Target, DUF3846 domain-containing protein from Bacillus (possibly one domain of it): MKKAILVNHQNNRIIELPSTLQERQKLVGADFLNVLRLSNNIDIWYDDEGANKQLDYLSEITEPNGDKHVLFGNYFVTSVNDEGETIGLSEEQIKYFSTFGYRVWKKHK
Starting binder, an antibody Fv given as VH and VL: VH: QVQLVQSGAEVKKPGSSVKVSCKASGGSFSDDTISFSWVRQAPGQGLEWMGGILVFYDATNYAQKFQGRVTITADESTSTAYMELSSLRSEDTAVYYCAREGGRYELDVWGQGTTVTVSS VL: DIQMTQSPSSVSTSVGDRVTITCRASQDIFKRLAWYQQKPGKAPKLLIYDATKLQSGVPSRFSGSGSGTDFTLTISTLQPEDFATYYCQQYESTVWTFGGGTKVDIK

The predicted pose of the binder on its target:
């Protein structure tokens, strides 16, 4: 089973990484995905247009070194190999992601 | 070195509002990840988190106890955060602190505190 | 909201003693916990973050341990300047909460 982590503003959960782009897009409600490439071969996949959708929340994640990133909408987390191909997360990477800071903020007008 | 300087002590009547300011100096407000918390402490009591703001996006979180009475805002041009508490009651008498959130959300820099006294 | 229960609420102790303060979360907060020291009339001061990481400038006699729901702050050899009130705080959820505090007093 190729593992990914699906994150929304209420929780995260381990899922099977869908094999098609269309299924992956549906995970976060996106017409176009973008990627944030982080340390330890962690990729964050998010809605490329999420900032423009006037959502009533945003998410902030923080790497263990303190680097912060703002994300709009739901996102999912995968691994990547040396050739840039998306692969499932290892158990070590799932544990590593659990050490990230995570915060949801509410937008008010 | 970032420093937080808060506005002076206030004496208020029940039913009124108070707005406390917190000016950051020695750092930049231009980073879109800069955030602050407001924490209060009633006399002889523990610390109580009220809420926070992610300045660039004007995004907030409030403790449920204060939802509807607290408004946290910021002015990027003056490097100042604000906390306004409305419908004041005597139990709102406290020292109000602002604090900057560090890279791991730790409250690493604190203001000196602002005493707010609510009395008839 | 995640409830943070600190114990003891107070401890009477002497310079040179080992002091242990505990904090329990009502649900798993992983390691998203900080410890603060507060002296009368002063703002709190950060000691420990991410449960175990010592803040810059904090003496090495302070240490933190734990993960999940049970956390401990230890002062290995209490100094005169360590008489204060100590608070834990979780930052796992969107609403942050403090423990009730532990007052460390001279015996």
């Amino acid at each position: 089973m190729k593992k990914a982590i699906l994150v929304n503003h209420q929780n995260n959960r381990i899922i099977e990484l869908p094999s098609t782009l269309q299924e992956r897009q549906k995970l976060v409600g996106a017409d176009f995905l973008n990627v944030l490439r982080l340390s330890n071969n962690i990729d964050i996949w998010y809605d490329d247009e999420g900032a423009n959708k006037q959502l009533d929340y945003l998410s902030e994640i923080t790497e263990p070194n303190g680097d912060k990133h703002v994300l709009f909408g739901n996102y999912f987390v995968t691994s990547v190999n040396d050739e840039g191909e998306t692969i499932g997360l290892s158990e070590e990477q799932i544990k590593y992601f659990s050490t990230f800071g995570y915060r949801v903020w509410k937008k008010h007008k | 070195q970032v420093q937080l300087v808060q506005s002076g002590a206030e004496v208020k009547k029940p039913g009124s509002s108070v707005k406390v300011s917190c000016k950051a100096s020695g750092g930049s407000f231009s980073d879109d990840t800069i955030s602050f918390s407001w924490v209060r402490q009633a006399p002889g009591q523990g610390l109580e988190w009220m809420g926070g703001i992610l300045v660039f996006y004007d995004a907030t979180n409030y403790a449920q106890k204060f939802q509807g009475r607290v408004t946290i805002t910021a002015d990027e041009s003056t490097s100042t955060a604000y906390m306004e508490l409305s419908s004041l009651r005597s139990e709102d008498t406290a020292v109000y602190y602002c604090a900057r959130e560090g890279g791991r959300y730790e409250l690493d820099v604190w203001g000196q505190g602002t005493t707010v006294t609510v009395s008839s | 909201d995640i409830q943070m229960t600190q114990s003891p609420s107070s401890v009477s102790t002497s310079v040179g003693d080992r002091v242990t303060i505990t904090c329990r979360a009502s649900q798993d907060i992983f390691k998203r916990l900080a410890w603060y020291q507060q002296k009368p009339g002063k703002a709190p001061k950060l000691l420990i973050y991410d449960a175990t990481k010592l803040q810059s400038g904090v003496p090495s006699r302070f240490s933190g341990s734990g993960s999940g729901t049970d956390f401990t702050l230890t002062i290995s050899t209490l100094q005169p300047e360590d008489f204060a009130t100590y608070y834990c705080q979780q930052y796992e959820s969107t609403v942050w909460t403090f423990g009730g505090g532990t007052k460390v007093d001279i015996k």

Binder residues carry the prefix H: or L: for their chain, and residues without a prefix belong to the target. Numbering runs sequentially along each chain as shown, so it will not match the usual antibody schemes.

Structures and outcomes alike come from a structure prediction model rather than from measurement, and real binding may differ.

The site is mostly β-strand. One part is greasy: Leu58, Val70 and Phe72 lie under CDR-H2, with the large aromatic Trp105 close by. Another part is charged and polar, with Glu60, Thr62, Lys68 and Arg103 facing mainly CDR-H3. Ser98 and Phe100 offer backbone groups to the light chain.

In the starting model, H:Leu54 and H:Tyr57 cover the greasy patch. H:Asn61 hydrogen-bonds through its side chain to the backbone of Val104, and the backbones of H:Thr60 and Lys106 pair. In CDR-H3, H:Glu101 forms a salt bridge with Arg103, H:Arg104 reaches the backbones of Thr62, Glu63 and Thr99, and H:Tyr105 hydrogen-bonds to Glu60 and Thr62. L:Arg32 bonds to the backbones of Ser98 and Phe100. This design is the first baseline.

## H:Tyr57→Lys

The substitution H:Tyr57→Lys, in CDR-H2, is expected to reduce affinity, so the baseline stays. Tyr57 rests against Leu58, Val70 and Phe72. Lysine still reaches Leu58 and Val70 but loses Phe72, and the neighboring H:Ala59 loses its contact with Lys107. H:Asn61 gains a hydrogen bond to the backbone of Lys106, which does not appear to compensate. A likely reason is that a flexible, charged chain suits this greasy patch less well than an aromatic ring.

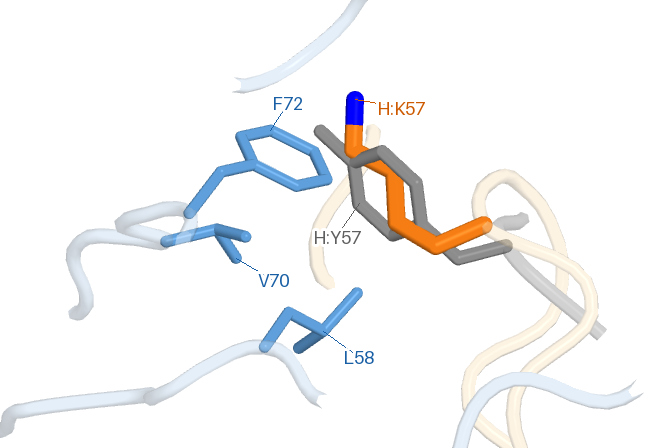
H:Tyr57→Lys beside Leu58, Val70 and Phe72, with the old side chain in gray, the new one in orange and the target's residues in blue. Only one of the repeated predictions is pictured each time, with dashes for its possible hydrogen bonds; the text goes by what most predictions agree on, which may be fewer bonds.

## H:Asn61→Trp

H:Asn61→Trp, also in CDR-H2, is predicted to diminish binding sharply, and the variant is dropped. Asn61 does two jobs in the baseline: its side chain hydrogen-bonds to the backbone of Val104, and it touches Trp105. Tryptophan keeps only the second. Further off, H:Glu101 gains a salt bridge with Lys68 but comes close to the like charge of Glu60, while H:Tyr105 loses its contacts with Glu60. The lost polar contact probably matters, and the much larger side chain may also disturb its surroundings.

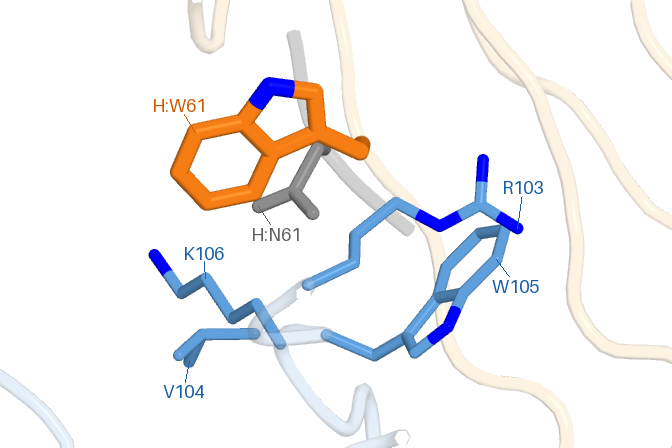
H:Asn61→Trp near Arg103, Val104, Trp105 and Lys106.

## H:Gly52→Phe

With H:Gly52→Phe, affinity is expected to fall steeply; the baseline is kept. Gly52 sits in CDR-H2 and makes only marginal contact with Trp105. Once phenylalanine replaces it, the model no longer settles on a trustworthy placement of binder against target, so the new contacts cannot be read with any confidence. The simplest inference is one of size: glycine has no side chain, and there may be no room here for a bulky ring.

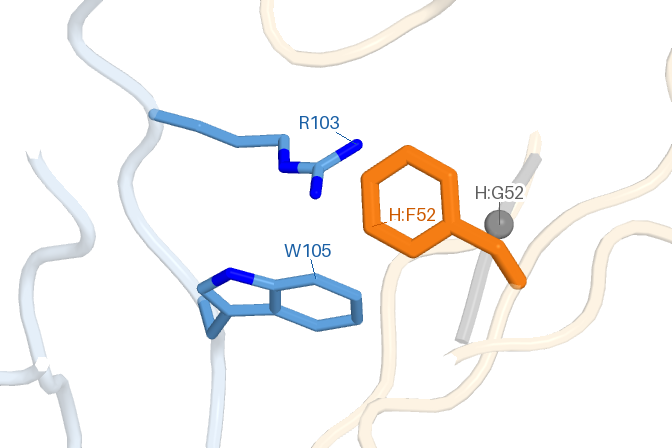
H:Gly52→Phe near Arg103 and Trp105, in a pose that is itself uncertain.

## H:Thr60→Leu

H:Thr60→Leu is predicted to leave binding about where it was, and without a gain it is not carried forward. The main contribution of Thr60 is a backbone-to-backbone hydrogen bond with Lys106, which does not depend on the side chain and survives the substitution. Leucine adds a contact with His108, while H:Ala59 loses one with Lys107. These small changes may roughly cancel.

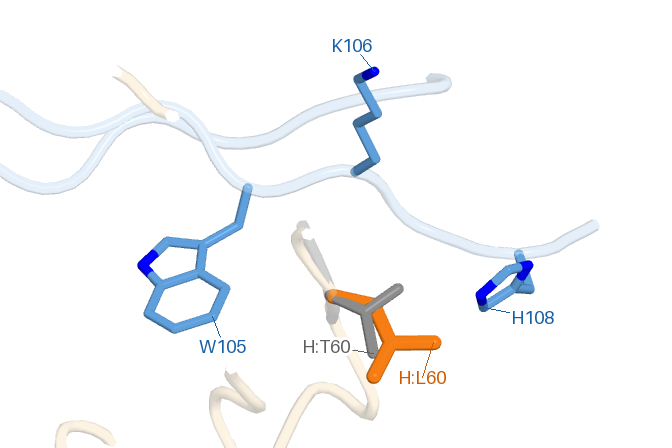
H:Thr60→Leu near Trp105, Lys106 and His108.

## H:Tyr57→Met

A second substitution at this position, H:Tyr57→Met, is also expected to reduce affinity, and the baseline does not change. Methionine keeps the contacts with Leu58 and Phe72 but gives up Val70. H:Ala59 again loses Lys107, while L:Arg32 picks up a contact with Tyr102. Methionine is greasy and uncharged, so charge cannot be the whole problem with lysine. The two variants together suggest that the breadth of the tyrosine ring is useful here.

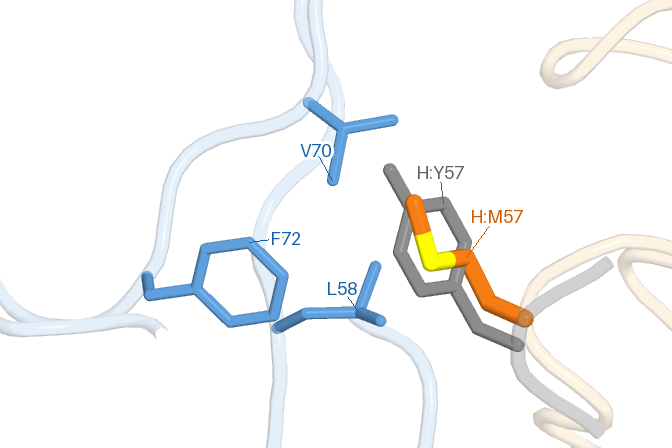
H:Tyr57→Met beside Leu58, Val70 and Phe72.

## L:Phe30→Lys

L:Phe30→Lys, in CDR-L1, is predicted to boost binding, and this variant becomes the new baseline. The contacts do not explain why. Neither the phenylalanine nor the lysine holds a steady contact with the target. The visible changes are in the heavy chain: H:Ser35 gains a hydrogen bond to Lys68, and H:Arg104 gains one to Thr62, while H:Tyr105 loses its own bond to Thr62. Whether these shifts cause the improvement or merely accompany it is unclear.

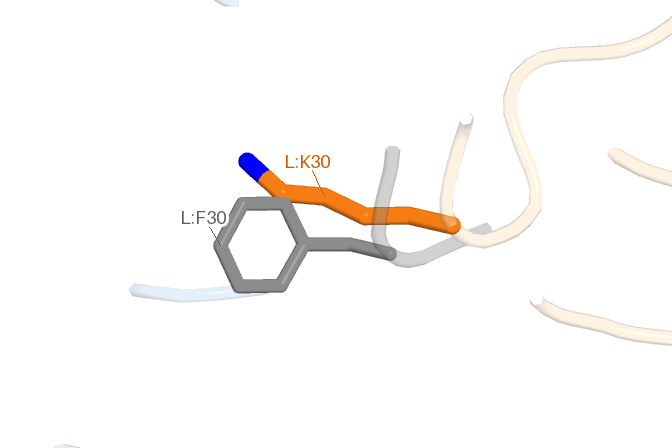
L:Phe30→Lys in CDR-L1, with no target residue close enough to be drawn.

## H:Tyr105→Gln

H:Tyr105→Gln, in CDR-H3, is expected to lower affinity, so the baseline with L:Lys30 stands. Tyr105 hydrogen-bonds to Glu60 and lies against Glu60, Thr62, Lys68, Gly101 and Arg103. Glutamine retains the hydrogen bond but loses all of that packing. Elsewhere, the hydrogen bonds from H:Ser35 to Lys68 and from H:Arg104 to Thr62 disappear, as does the one from L:Arg32 to the backbone of Phe100. The polar contact alone seems insufficient, and the broad aromatic surface probably carries much of the value.

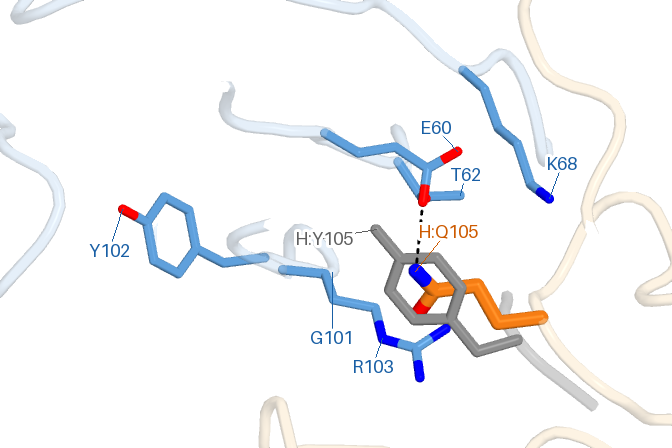
H:Tyr105→Gln near Glu60, Thr62, Lys68, Gly101, Tyr102 and Arg103.

## H:Tyr57→Ile

H:Tyr57→Ile is predicted to weaken binding severely and is set aside. Of the three greasy neighbors of Tyr57, isoleucine touches only Leu58. H:Ala59 loses Lys107, H:Thr60 loses a hydrogen bond to His108, and H:Ser35 loses one to Lys68. H:Asn61 and H:Tyr105 gain hydrogen bonds, yet the result is still poor. Isoleucine is thoroughly hydrophobic, so greasiness by itself does not appear to be enough; its smaller side chain probably leaves much of the patch uncovered.

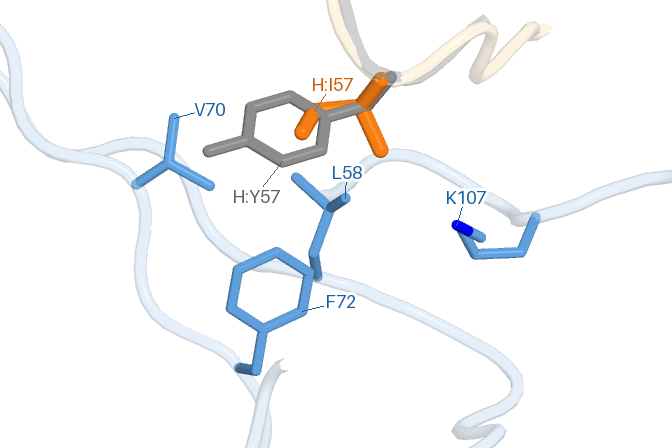
H:Tyr57→Ile beside Leu58, Val70, Phe72 and Lys107.

## H:Ser35→Tyr

A large drop in affinity is expected from H:Ser35→Tyr, in CDR-H1, and the baseline remains. Ser35 touches Trp105 and hydrogen-bonds to Lys68. Tyrosine still meets Trp105 and adds Arg103, but the bond to Lys68 is gone. H:Arg104 also loses its hydrogen bond to Thr62, while H:Tyr105 gains one to the same residue. Since the new residue makes more packing contact and still does worse, its bulk is a plausible culprit.

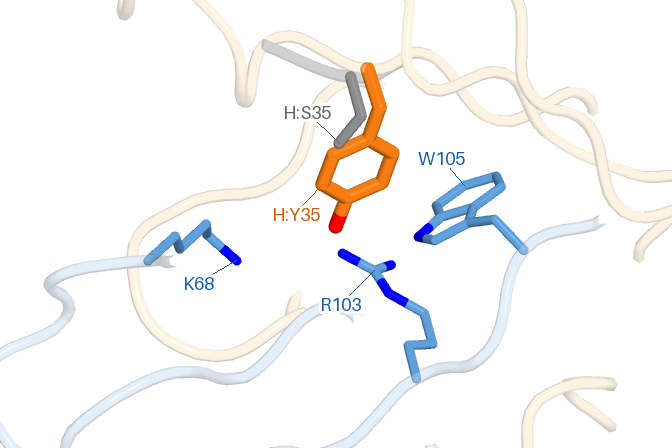
H:Ser35→Tyr near Lys68, Arg103 and Trp105.

## H:Tyr57→Arg

H:Tyr57→Arg is predicted to diminish binding greatly, and the variant is not kept. Arginine holds on to Leu58 and Phe72 but misses Val70. The hydrogen bonds from H:Ser35 to Lys68 and from H:Arg104 to Thr62 are lost, along with the contact between H:Arg104 and Gly66. H:Asn61 and H:Tyr105 each gain a hydrogen bond. Like lysine, arginine brings a positive charge to a greasy patch, and its length does not make up for the missing neutral ring.

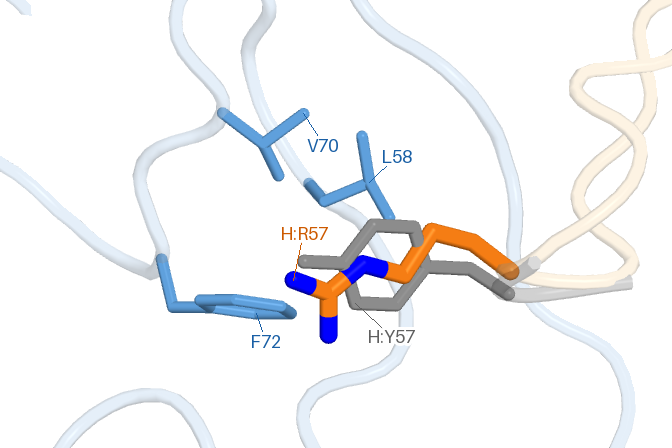
H:Tyr57→Arg beside Leu58, Val70 and Phe72.

## H:Ser35→Ala

H:Ser35→Ala is expected to make almost no difference to affinity, so the baseline is unchanged. Alanine cannot form the side-chain hydrogen bond to Lys68, but it keeps the contact with Trp105. H:Tyr105 adds a hydrogen bond to the backbone of Glu60 and a contact with Tyr102. That bond to Lys68 therefore seems dispensable, which strengthens the case that size, rather than its loss, is what hurts the tyrosine variant.

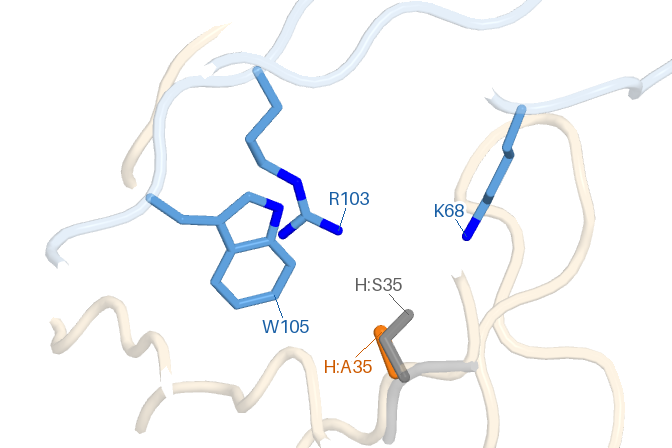
H:Ser35→Ala near Lys68, Arg103 and Trp105.

## L:Arg32→Lys

Replacing one positive side chain with another, L:Arg32→Lys in CDR-L1 is predicted to keep binding at about the same level. It is not adopted. Arg32 hydrogen-bonds to the backbone of Phe100; lysine does the same, adds the backbone of Ser98 and touches Thr99. The backbone of H:Thr33 also gains a hydrogen bond to Lys68. The extra contacts bring no clear benefit, but the shared charge and polarity may explain why the exchange is tolerated.

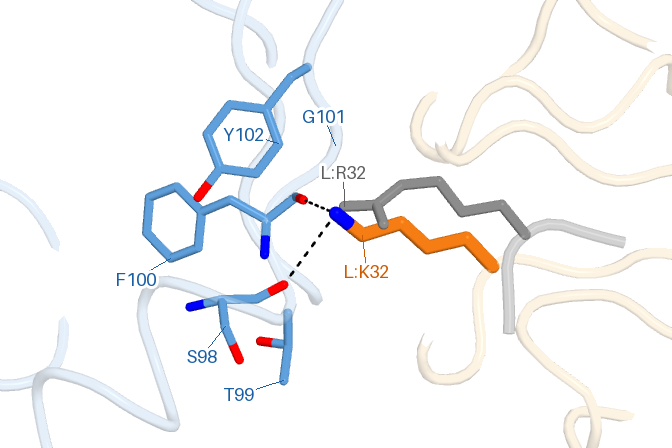
L:Arg32→Lys near Ser98, Thr99, Phe100, Gly101 and Tyr102.

## H:Tyr105→Trp

H:Tyr105→Trp is expected to enhance affinity, and it replaces the baseline, joining L:Lys30. Tryptophan keeps the hydrogen bond to Glu60 and the contacts with Glu60, Thr62, Gly101 and Arg103. It gives up Lys68 but reaches Ile61 and Tyr102. Around it, H:Ser35 switches its hydrogen bond from Lys68 to Arg103, and Lys68 is now bonded by the backbone of H:Thr33 instead of that of H:Gly102. H:Arg104 trades its hydrogen bond to Thr62 for packing against it. Set beside the glutamine variant, this suggests that a large aromatic surface with a polar group suits the position.

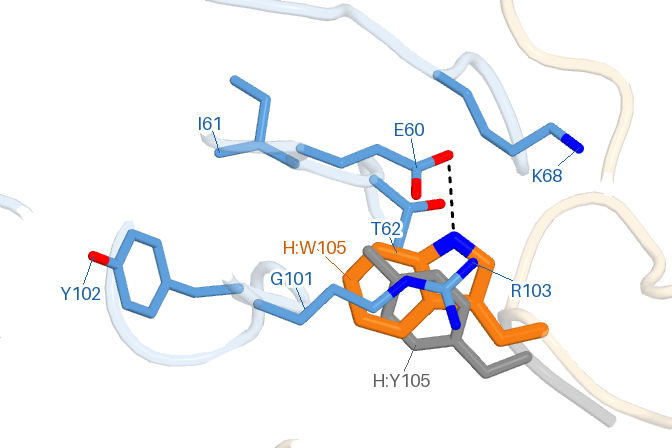
H:Tyr105→Trp near Glu60, Ile61, Thr62, Lys68, Gly101, Tyr102 and Arg103.

## L:Glu92→Asp

L:Glu92→Asp, in CDR-L3, is predicted to have little effect on binding, and the baseline stays in place. Both side chains graze Tyr102 at most, and both carry a negative charge, so a small effect is unsurprising. The one change noted elsewhere is the loss of the hydrogen bond between H:Ser35 and Arg103, which apparently costs little here.

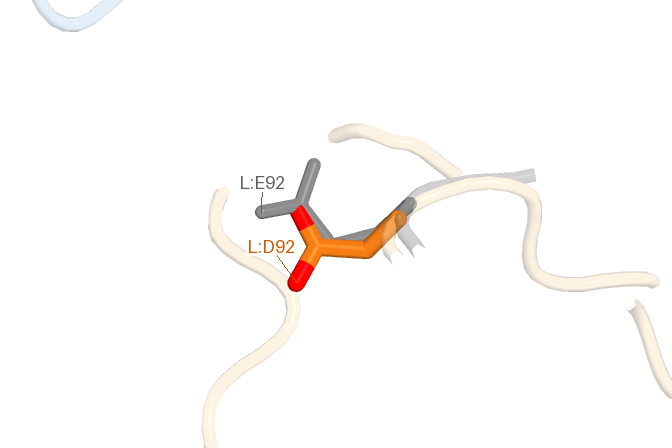
L:Glu92→Asp in CDR-L3, with no target residue close enough to be drawn.

## H:Ile53→Pro

H:Ile53→Pro, in CDR-H2, is expected to reduce affinity drastically, and the variant is rejected. Ile53 makes only slight contact with Trp105, and proline makes none that is steady. The larger changes lie around it: H:Leu54 loses Leu58, H:Ser35 loses its hydrogen bond to Arg103, and L:Arg32 loses Gly101. Proline is unusually rigid, so it may alter the loop that positions H:Leu54, though the contacts alone do not prove this.

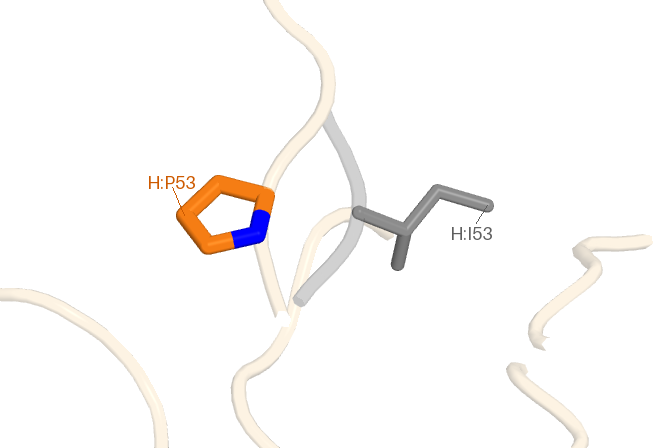
H:Ile53→Pro, with the old binder laid onto the new pose and no target residue close enough to be drawn.

## The final design

The best design overall carries L:Phe30→Lys + H:Tyr105→Trp, and its predicted gain over the starting design is large. In its model, L:Lys30 does hydrogen-bond to the backbone of Ser98, although no steady contact was seen when that substitution was introduced.

Final binder, VH and VL: VH: QVQLVQSGAEVKKPGSSVKVSCKASGGSFSDDTISFSWVRQAPGQGLEWMGGILVFYDATNYAQKFQGRVTITADESTSTAYMELSSLRSEDTAVYYCAREGGRWELDVWGQGTTVTVSS VL: DIQMTQSPSSVSTSVGDRVTITCRASQDIKKRLAWYQQKPGKAPKLLIYDATKLQSGVPSRFSGSGSGTDFTLTISTLQPEDFATYYCQQYESTVWTFGGGTKVDIK

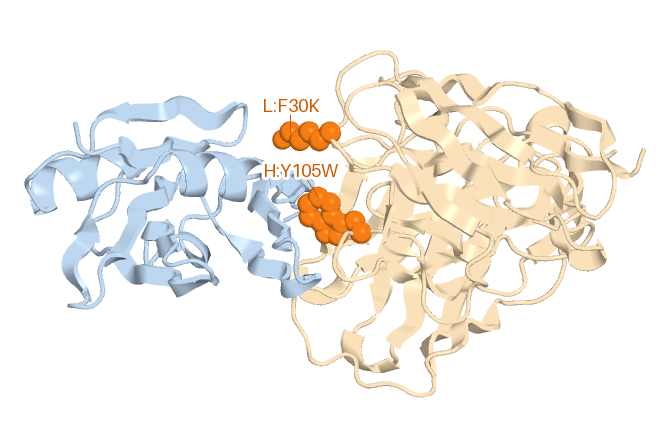
The whole final complex, with the target in pale blue, the binder in pale orange and the side chains that differ from the start as orange spheres.

## What this target wants from a binder

The predictions favor a broad aromatic side chain at H:57, over Leu58, Val70 and Phe72. Lysine, methionine, isoleucine and arginine all do worse than tyrosine there, so neither greasiness nor length is a substitute for the ring.

At H:105, they favor a large aromatic that also hydrogen-bonds to Glu60. Tryptophan does better than tyrosine, and glutamine, which keeps only the hydrogen bond, does worse.

Next to Trp105, H:35 should stay small: serine and alanine are about equal, while tyrosine is costly. H:Asn61 is best left alone, since its side chain bonds to the backbone of Val104 and tryptophan does not replace that. Avoid bulk at H:52 and proline at H:53, where a residue with little direct contact can still matter a great deal.

Some positions are forgiving. H:60 accepts threonine or leucine, L:32 accepts either arginine or lysine, and L:92 accepts either acid. Lysine is favored over phenylalanine at L:30, but the reason remains open.

H:Leu54, H:Glu101 and H:Arg104 make prominent contacts in the final model, with Leu58 and Trp105, with Arg103, and with the stretch from Thr62 to Gly66 respectively. None of them was varied, so their importance is inferred from contacts alone.